Mutating a nanobody against a Microbulbifer HPF/RaiA protein

The starting design is a 124-residue nanobody that rests its CDR2 and CDR3 loops mainly on the strands of its target, an HPF/RaiA family ribosome-associated protein from Microbulbifer. All structures and outcomes here are computed, and none is measured in an experiment.

Target: MKIQVNTDRTIEGNESLEEHTREILERILKHFTEKITRMEVHLGEKRSADHGDIMETHCMLEVRVAGMQPVAVNDSATTLDQAVTGAARKMESMLESEFGRLGR

Starting design: QVQLQESGGGLVQAGESLRLSCAASGGTSSINAMGWFRQAPGKEREFVASIHVRFGKTYAMDFVKGRFTISRDNSKNTLYLQMNSLKPEDTAVYYCAAIVGDVFTRSEEAFDYWGQGTQVTVSS

Backbone model:
Amino acid sequence: MKIQVNTDRTIEGNESLEEHTREILERILKHFTEKITRMEVHLGEKRSADHGDIMETHCMLEVRVAGMQPVAVNDSATTLDQAVTGAARKMESMLESEFGRLGR
Amino acid sequence: QVQLQESGGGLVQAGESLRLSCAASGGTSSINAMGWFRQAPGKEREFVASIHVRFGKTYAMDFVKGRFTISRDNSKNTLYLQMNSLKPEDTAVYYCAAIVGDVFTRSEEAFDYWGQGTQVTVSS
């Protein structure tokens, strides 16, 4: 399983941030590692004027499963950990539903 | 409420190009992704391409890869589809669609808002 972590211009990317992101994804999606061929993560930050100048982390998580079209989810939160965790949980729920519906 | 209006369709000869536009209005800050679908006569509507609004990630079907390019002008809330090297098989009604939810697939069910469509006809 290959995990690619991308940061936009608003977040300084480094090996520590990338490794931490991979650890979160691998932990939450561990039950799908046989099926997932690739994950792609995009991270960015934006100040929200509507929320008192609060910094929000935005995460888009794309997952590729052999024989399926790519699927992506979004989440945002006030911390990177929370945004990545939220996206991973949404992806977990969607994959559980998809594979459970197919009777696998 | 999000409203989508397509334009730029028409009749062209095989090998020519067209650029479709889709102007988004009403509640556009909630849009997470936009895309194009098409429906040829007697066929089911099919996904063509999509773009993630914040990160610019694009998806496109293999049948249009290299010929069609999806893009978006953030300042104008306008989605584009540049269609090059058009073939008679590309004849269809093209629909603009938008996702406000958090799950992005190529499936119609992921798209919450739809335009009325614009006709593209490619003659041989």
């Amino acid at each position: 399983m290959k995990i690619q972590v991308n940061t936009d211009r608003t977040i300084e990317g480094n090996e520590s941030l990338e490794e931490h992101t991979r650890e979160i994804l691998e932990r939450i999606l561990k039950h799908f590692t046989e099926k997932i061929t690739r994950m792609e993560v995009h991270l960015g930050e934006k100040r929200s004027a509507d929320h008192g100048d609060i910094m929000e982390t935005h995460c888009m998580l794309e997952v590729r499963v052999a024989g399926m079209q790519p699927v992506a989810v979004n989440d945002s939160a006030t911390t990177l950990d929370q945004a990545v965790t939220g996206a991973a949980r949404k992806m977990e729920s969607m994959l559980e539903s998809e594979f459970g519906r197919l009777g696998r | 409420q999000v409203q989508l209006q397509e334009s730029g369709g028409g009749l062209v000869q095989a090998g020519e190009s067209l650029r479709l536009s889709c102007a988004a209005s009403g509640g556009t800050s909630s849009i997470n992704a936009m895309g194009w679908f098409r429906q040829a006569p007697g066929k089911e509507r099919e996904f063509v391409a999509s773009i993630h609004v914040r990160f610019g990630k694009t998806y496109a079907m293999d049948f249009v890869k290299g010929r069609f390019t999806i893009s978006r002008d953030n300042s104008k809330n306008t989605l584009y589809l540049q269609m090059n090297s058009l073939k008679p098989e590309d004849t269809a009604v093209y629909y603009c669609a938008a996702i406000v939810g958090d799950v992005f697939t190529r499936s119609e069910e992921a798209f919450d808002y739809w335009g009325q469509g614009t006709q593209v006809t490619v003659s041989s």

Numbering is sequential along each chain and follows no antibody scheme. In CDR2, F55 lies against target H42, L43, G44, H58 and M60, while K57 forms salt bridges with target E40 and E62. In CDR3, the backbones of D102 and F104 hydrogen-bond to those of target N74 and A72. Each variant is made from and compared with the template, meaning the best design so far.

What does K57D do to binding strength?

Result: Predicted binding falls sharply, and no reliable pose remains. The lysine pairs with target E40 and E62, so an aspartate probably turns attraction into repulsion.

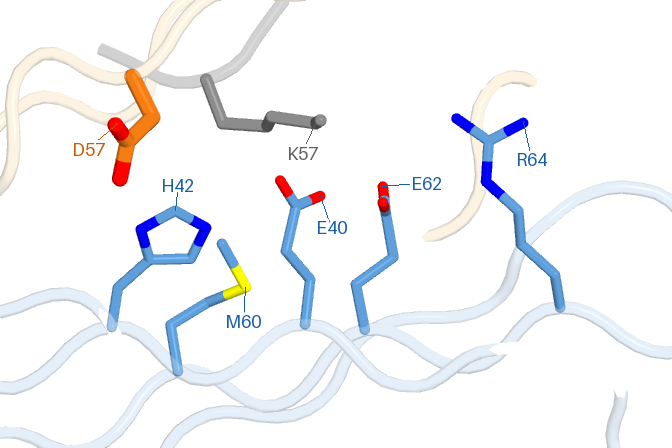
K57D beside target E40, E62 and R64, with the old side chain gray, the new one orange and target residues blue. Only one of the repeated predictions is pictured each time, with dashes for its possible hydrogen bonds; the text follows the consensus of the predictions, so the two can differ.

Is binding lower or higher after F55L/D102M/R106G?

Result: Much lower in the prediction, with no dependable pose. The mutations remove the F55 ring, the D102 salt bridge to target K90 and the R106 hydrogen bond to target Q69, so the blame cannot be assigned.

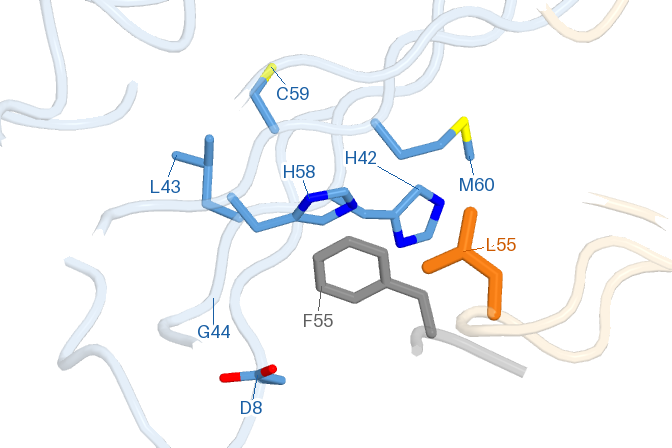
F55L near target H42, H58 and M60.

Tighter or looser binding after R54E?

Result: Tighter, as modelled, and this variant becomes the template. Arginine forms a salt bridge with target D8. Glutamate instead lies against target K46 and hydrogen-bonds to target H58, which apparently outweighs having a like charge near D8.

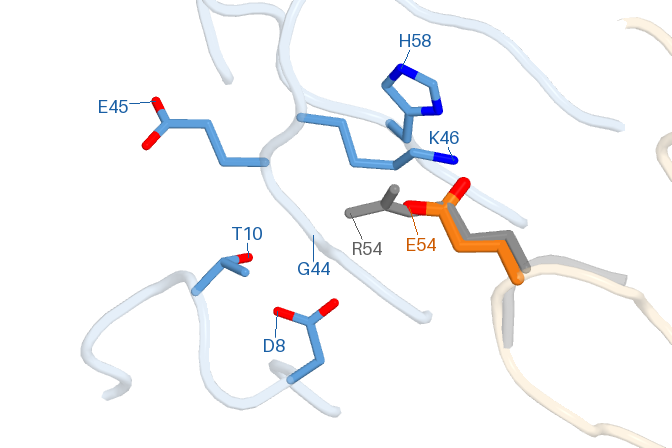
R54E among target D8, K46 and H58.

Is S30R affinity-enhancing, affinity-reducing or affinity-neutral?

Result: Neutral in the prediction, so the template keeps serine. Neither side chain at this CDR1 position makes lasting contact with the target.

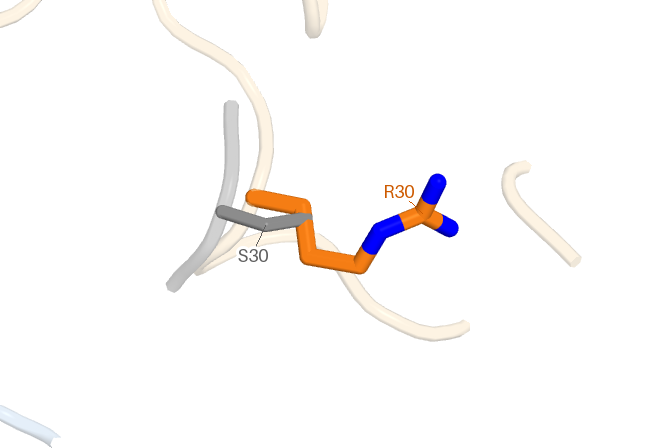
S30R, with no target residue near enough to draw.

Does H52Y/F55Q/D102N compromise binding?

Result: Yes, predicted binding suffers badly, and the pose becomes uncertain. In the template, H52 touches target M60 and hydrogen-bonds to target N74. Enlarging it, removing the F55 ring or neutralising the charge facing target K90 could each contribute.

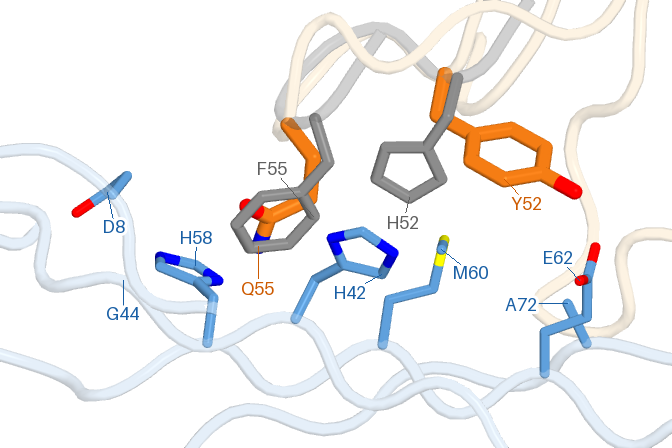
F55Q and H52Y near target H42, H58 and M60.

How does F104W/R106M/A110S affect binding strength?

Result: Computed binding strength increases, and all three mutations enter the template. Tryptophan preserves the contacts with target M60 and A72. Methionine gives up the hydrogen bond to target Q69 but rests against Q69 and P70, while binder position 110 makes no lasting contact either way. No single mutation can take the credit.

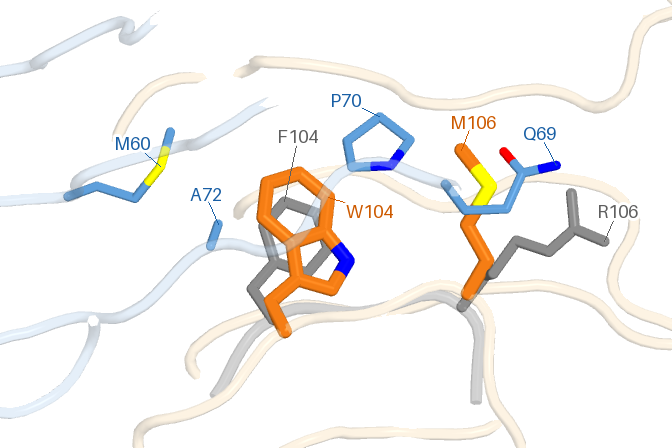
F104W and R106M beside target M60, Q69, P70 and A72.

Does F55Y/Y59L/T105N leave binding lower or higher?

Result: Far lower, by prediction, with no trustworthy pose to inspect. The variant adds a hydroxyl to the F55 ring, removes the Y59 group that hydrogen-bonds to target E62, and alters the residue touching target V71. These effects cannot be separated here.

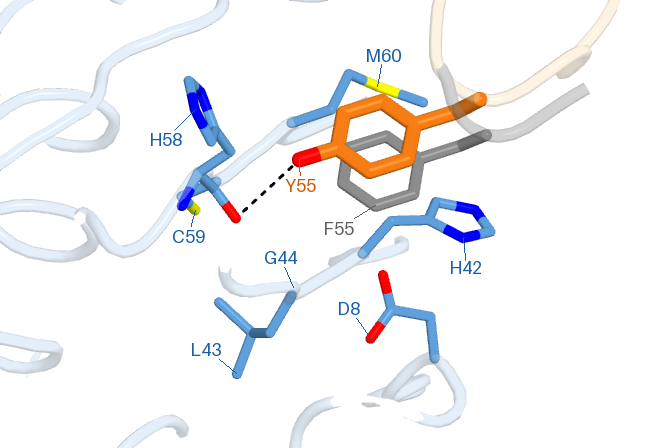
F55Y near target H42, G44, H58 and M60.

Does A33Y make binding tighter or looser?

Result: Predicted binding is tighter, and Y33 joins the template. Alanine makes no lasting contact, and tyrosine only grazes target M60, A72 and N74. However, binder W104 now also reaches target P70 and V71, suggesting that the tyrosine helps position it.

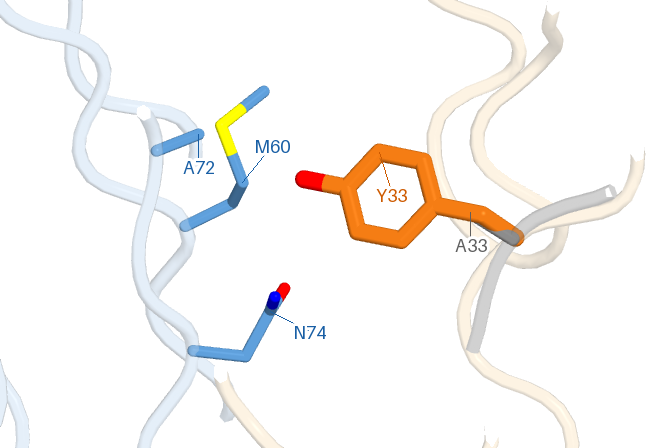
A33Y facing target M60, A72 and N74.

Does E54D enhance affinity, reduce it or leave it alone?

Result: Computed affinity is about the same, and E54 stays. Aspartate keeps the hydrogen bond to target H58, gains a salt bridge with target K46 and no longer sits close to target D8. The contacts do not explain why this brings no gain.

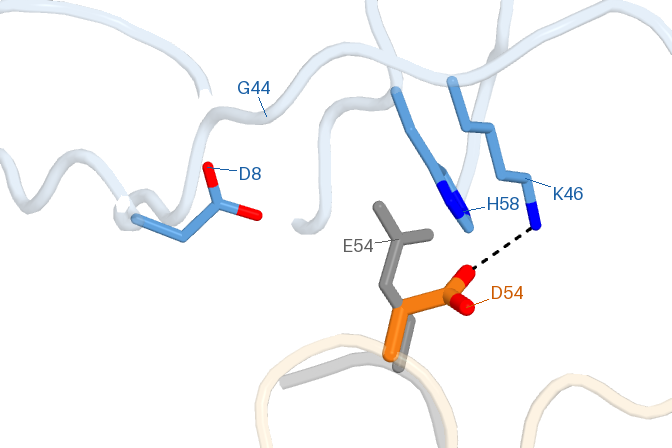
E54D among target D8, K46 and H58.

Is binding compromised by Y33R/F55I/Y59F?

Result: Yes, severely in the prediction, and no pose can be trusted. The binder loses its rings at 33 and 55, along with the hydroxyl of Y59, a residue resting on target P70. Any of these changes may matter.

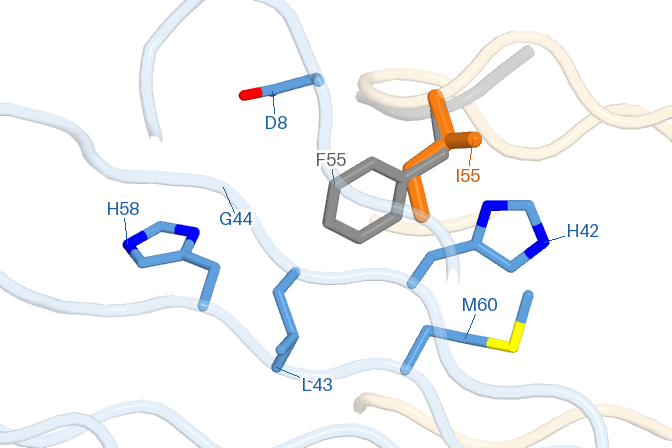
F55I near target H42, H58 and M60, with the variant laid onto the template's pose.

What is the impact of W104M on binding strength?

Result: Modelled binding strength decreases. Methionine retains the backbone hydrogen bond and packing with target A72 but loses target P70 and V71. The broad tryptophan ring seems to cover this nonpolar patch better than a flexible chain.

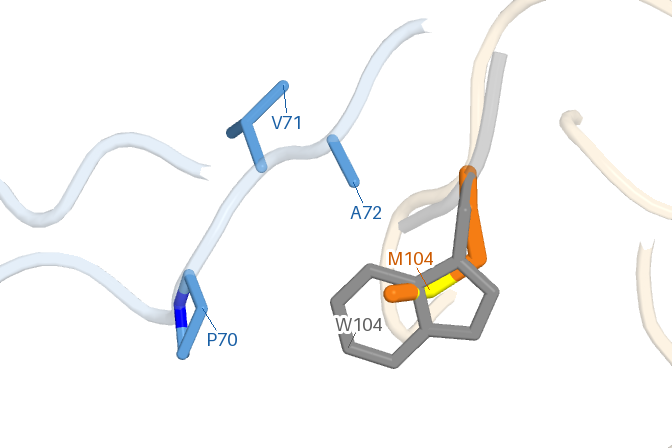
W104M beside target P70, V71 and A72.

Is binding lower or higher with F55Y alone?

Result: Predicted binding is much lower. Tyrosine gains hydrogen bonds to target G44 and H58, but neighbouring binder E54 loses its hold on target K46 and H58. Accommodating the hydroxyl may shift the loop, costing more than the new bonds return.

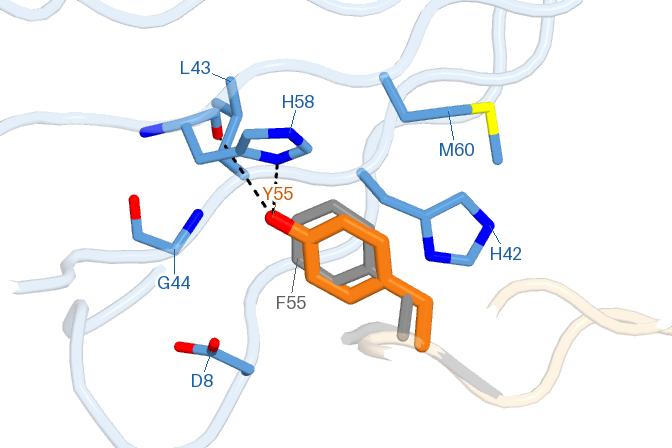
F55Y among target D8, H42, G44 and H58.

Tighter or looser after Y33L/V103S/W104M?

Result: Looser, as computed. L33 makes no lasting contact, S103 only brushes target M94 where valine sits against it, and M104 contacts target V73 and N74 in place of P70 and V71. Since W104M is unfavorable alone, it may account for much of the loss.

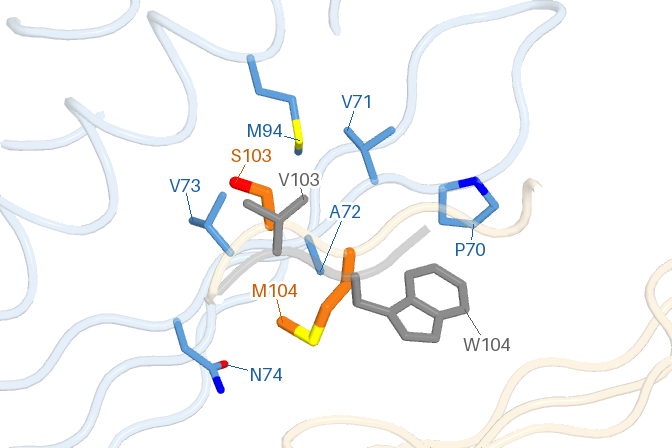
W104M and V103S near target P70, V71, A72 and M94.

Would you class N32S as enhancing, reducing or neutral for affinity?

Result: Predicted to be neutral, so the template is unchanged. Asparagine only skims target N74, and losing that touch with serine appears to cost little.

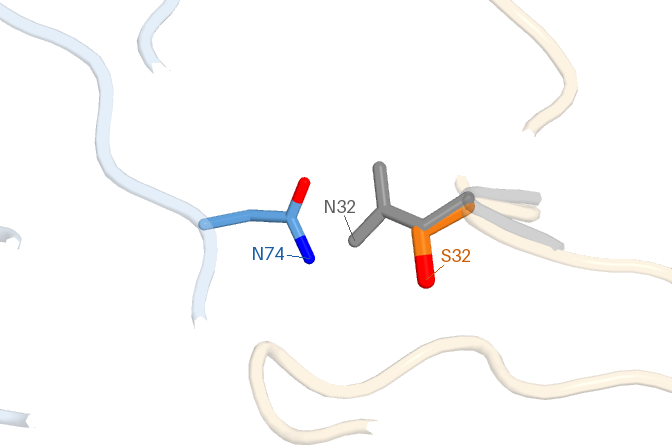
N32S near target N74.

Does F55W compromise binding?

Result: Yes, modelled binding weakens. Tryptophan keeps most of the phenylalanine's contacts but loses target G44, and binder K57 shifts its packing from target M60 to E40. The larger ring probably fits this site less well.

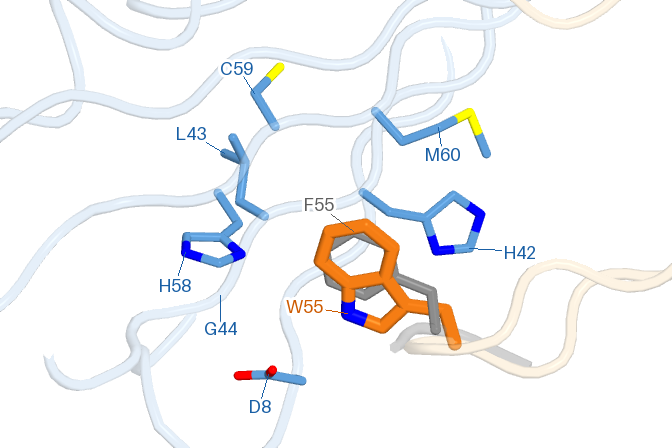
F55W beside target H42, G44, H58 and M60.

How does binding strength respond to Y33V?

Result: It decreases in the prediction. Valine makes no lasting contact, binder W104 loses target P70, and binder D102 loses a hydrogen bond to target N74 and its packing against target K90. Although other contacts form, this again suggests that Y33 supports CDR3.

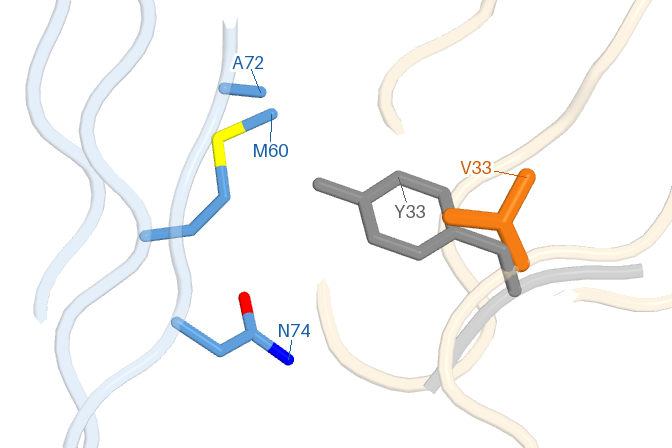
Y33V facing target M60, A72 and N74.

Is binding tighter or looser with F55P?

Result: Far looser, by prediction. Of the phenylalanine's partners, proline keeps only target H42, and binder E54 loses target K46 and H58. Lost packing and a constrained backbone probably outweigh the new hydrogen bond from binder Y33 to target N74.

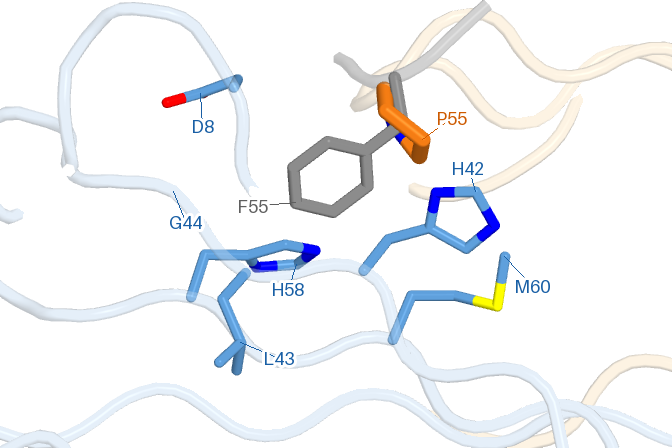
F55P near target H42, H58 and M60.

The best design overall carries A33Y/R54E/F104W/R106M/A110S. It is predicted to bind far better than the starting design, with a confidently modelled interface.

Final design: QVQLQESGGGLVQAGESLRLSCAASGGTSSINYMGWFRQAPGKEREFVASIHVEFGKTYAMDFVKGRFTISRDNSKNTLYLQMNSLKPEDTAVYYCAAIVGDVWTMSEESFDYWGQGTQVTVSS

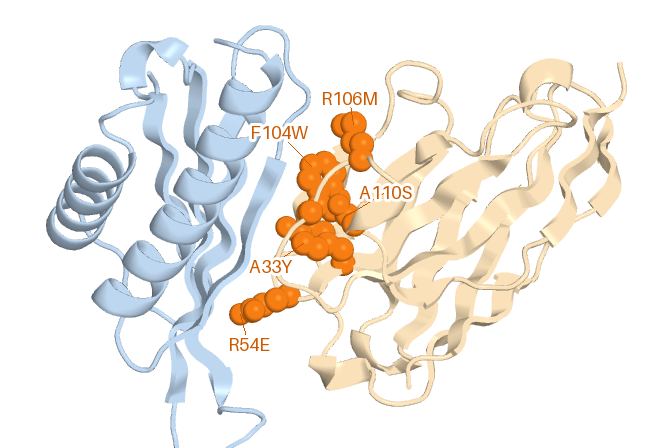
The whole final complex, with the target pale blue, the binder pale orange and side chains that differ from the start as orange spheres.

In CDR2, the predictions favor phenylalanine at 55, against the target surface formed by H42, L43, G44, H58 and M60. They favor lysine at 57, facing target E40 and E62, and either acidic residue at 54, beside target K46 and H58. In CDR3, they favor tryptophan at 104 over target P70, V71 and A72, apparently supported by tyrosine at 33 in CDR1. Binder H52, Y59, D102, V103 and M106 also line the interface, although none is tested alone, and the mutations tried at 30 and 32 make little difference.

The predictions argue against reversing the charge at binder position 57, shrinking the aromatic side chains at 33 or 104, and replacing F55, even with another aromatic residue.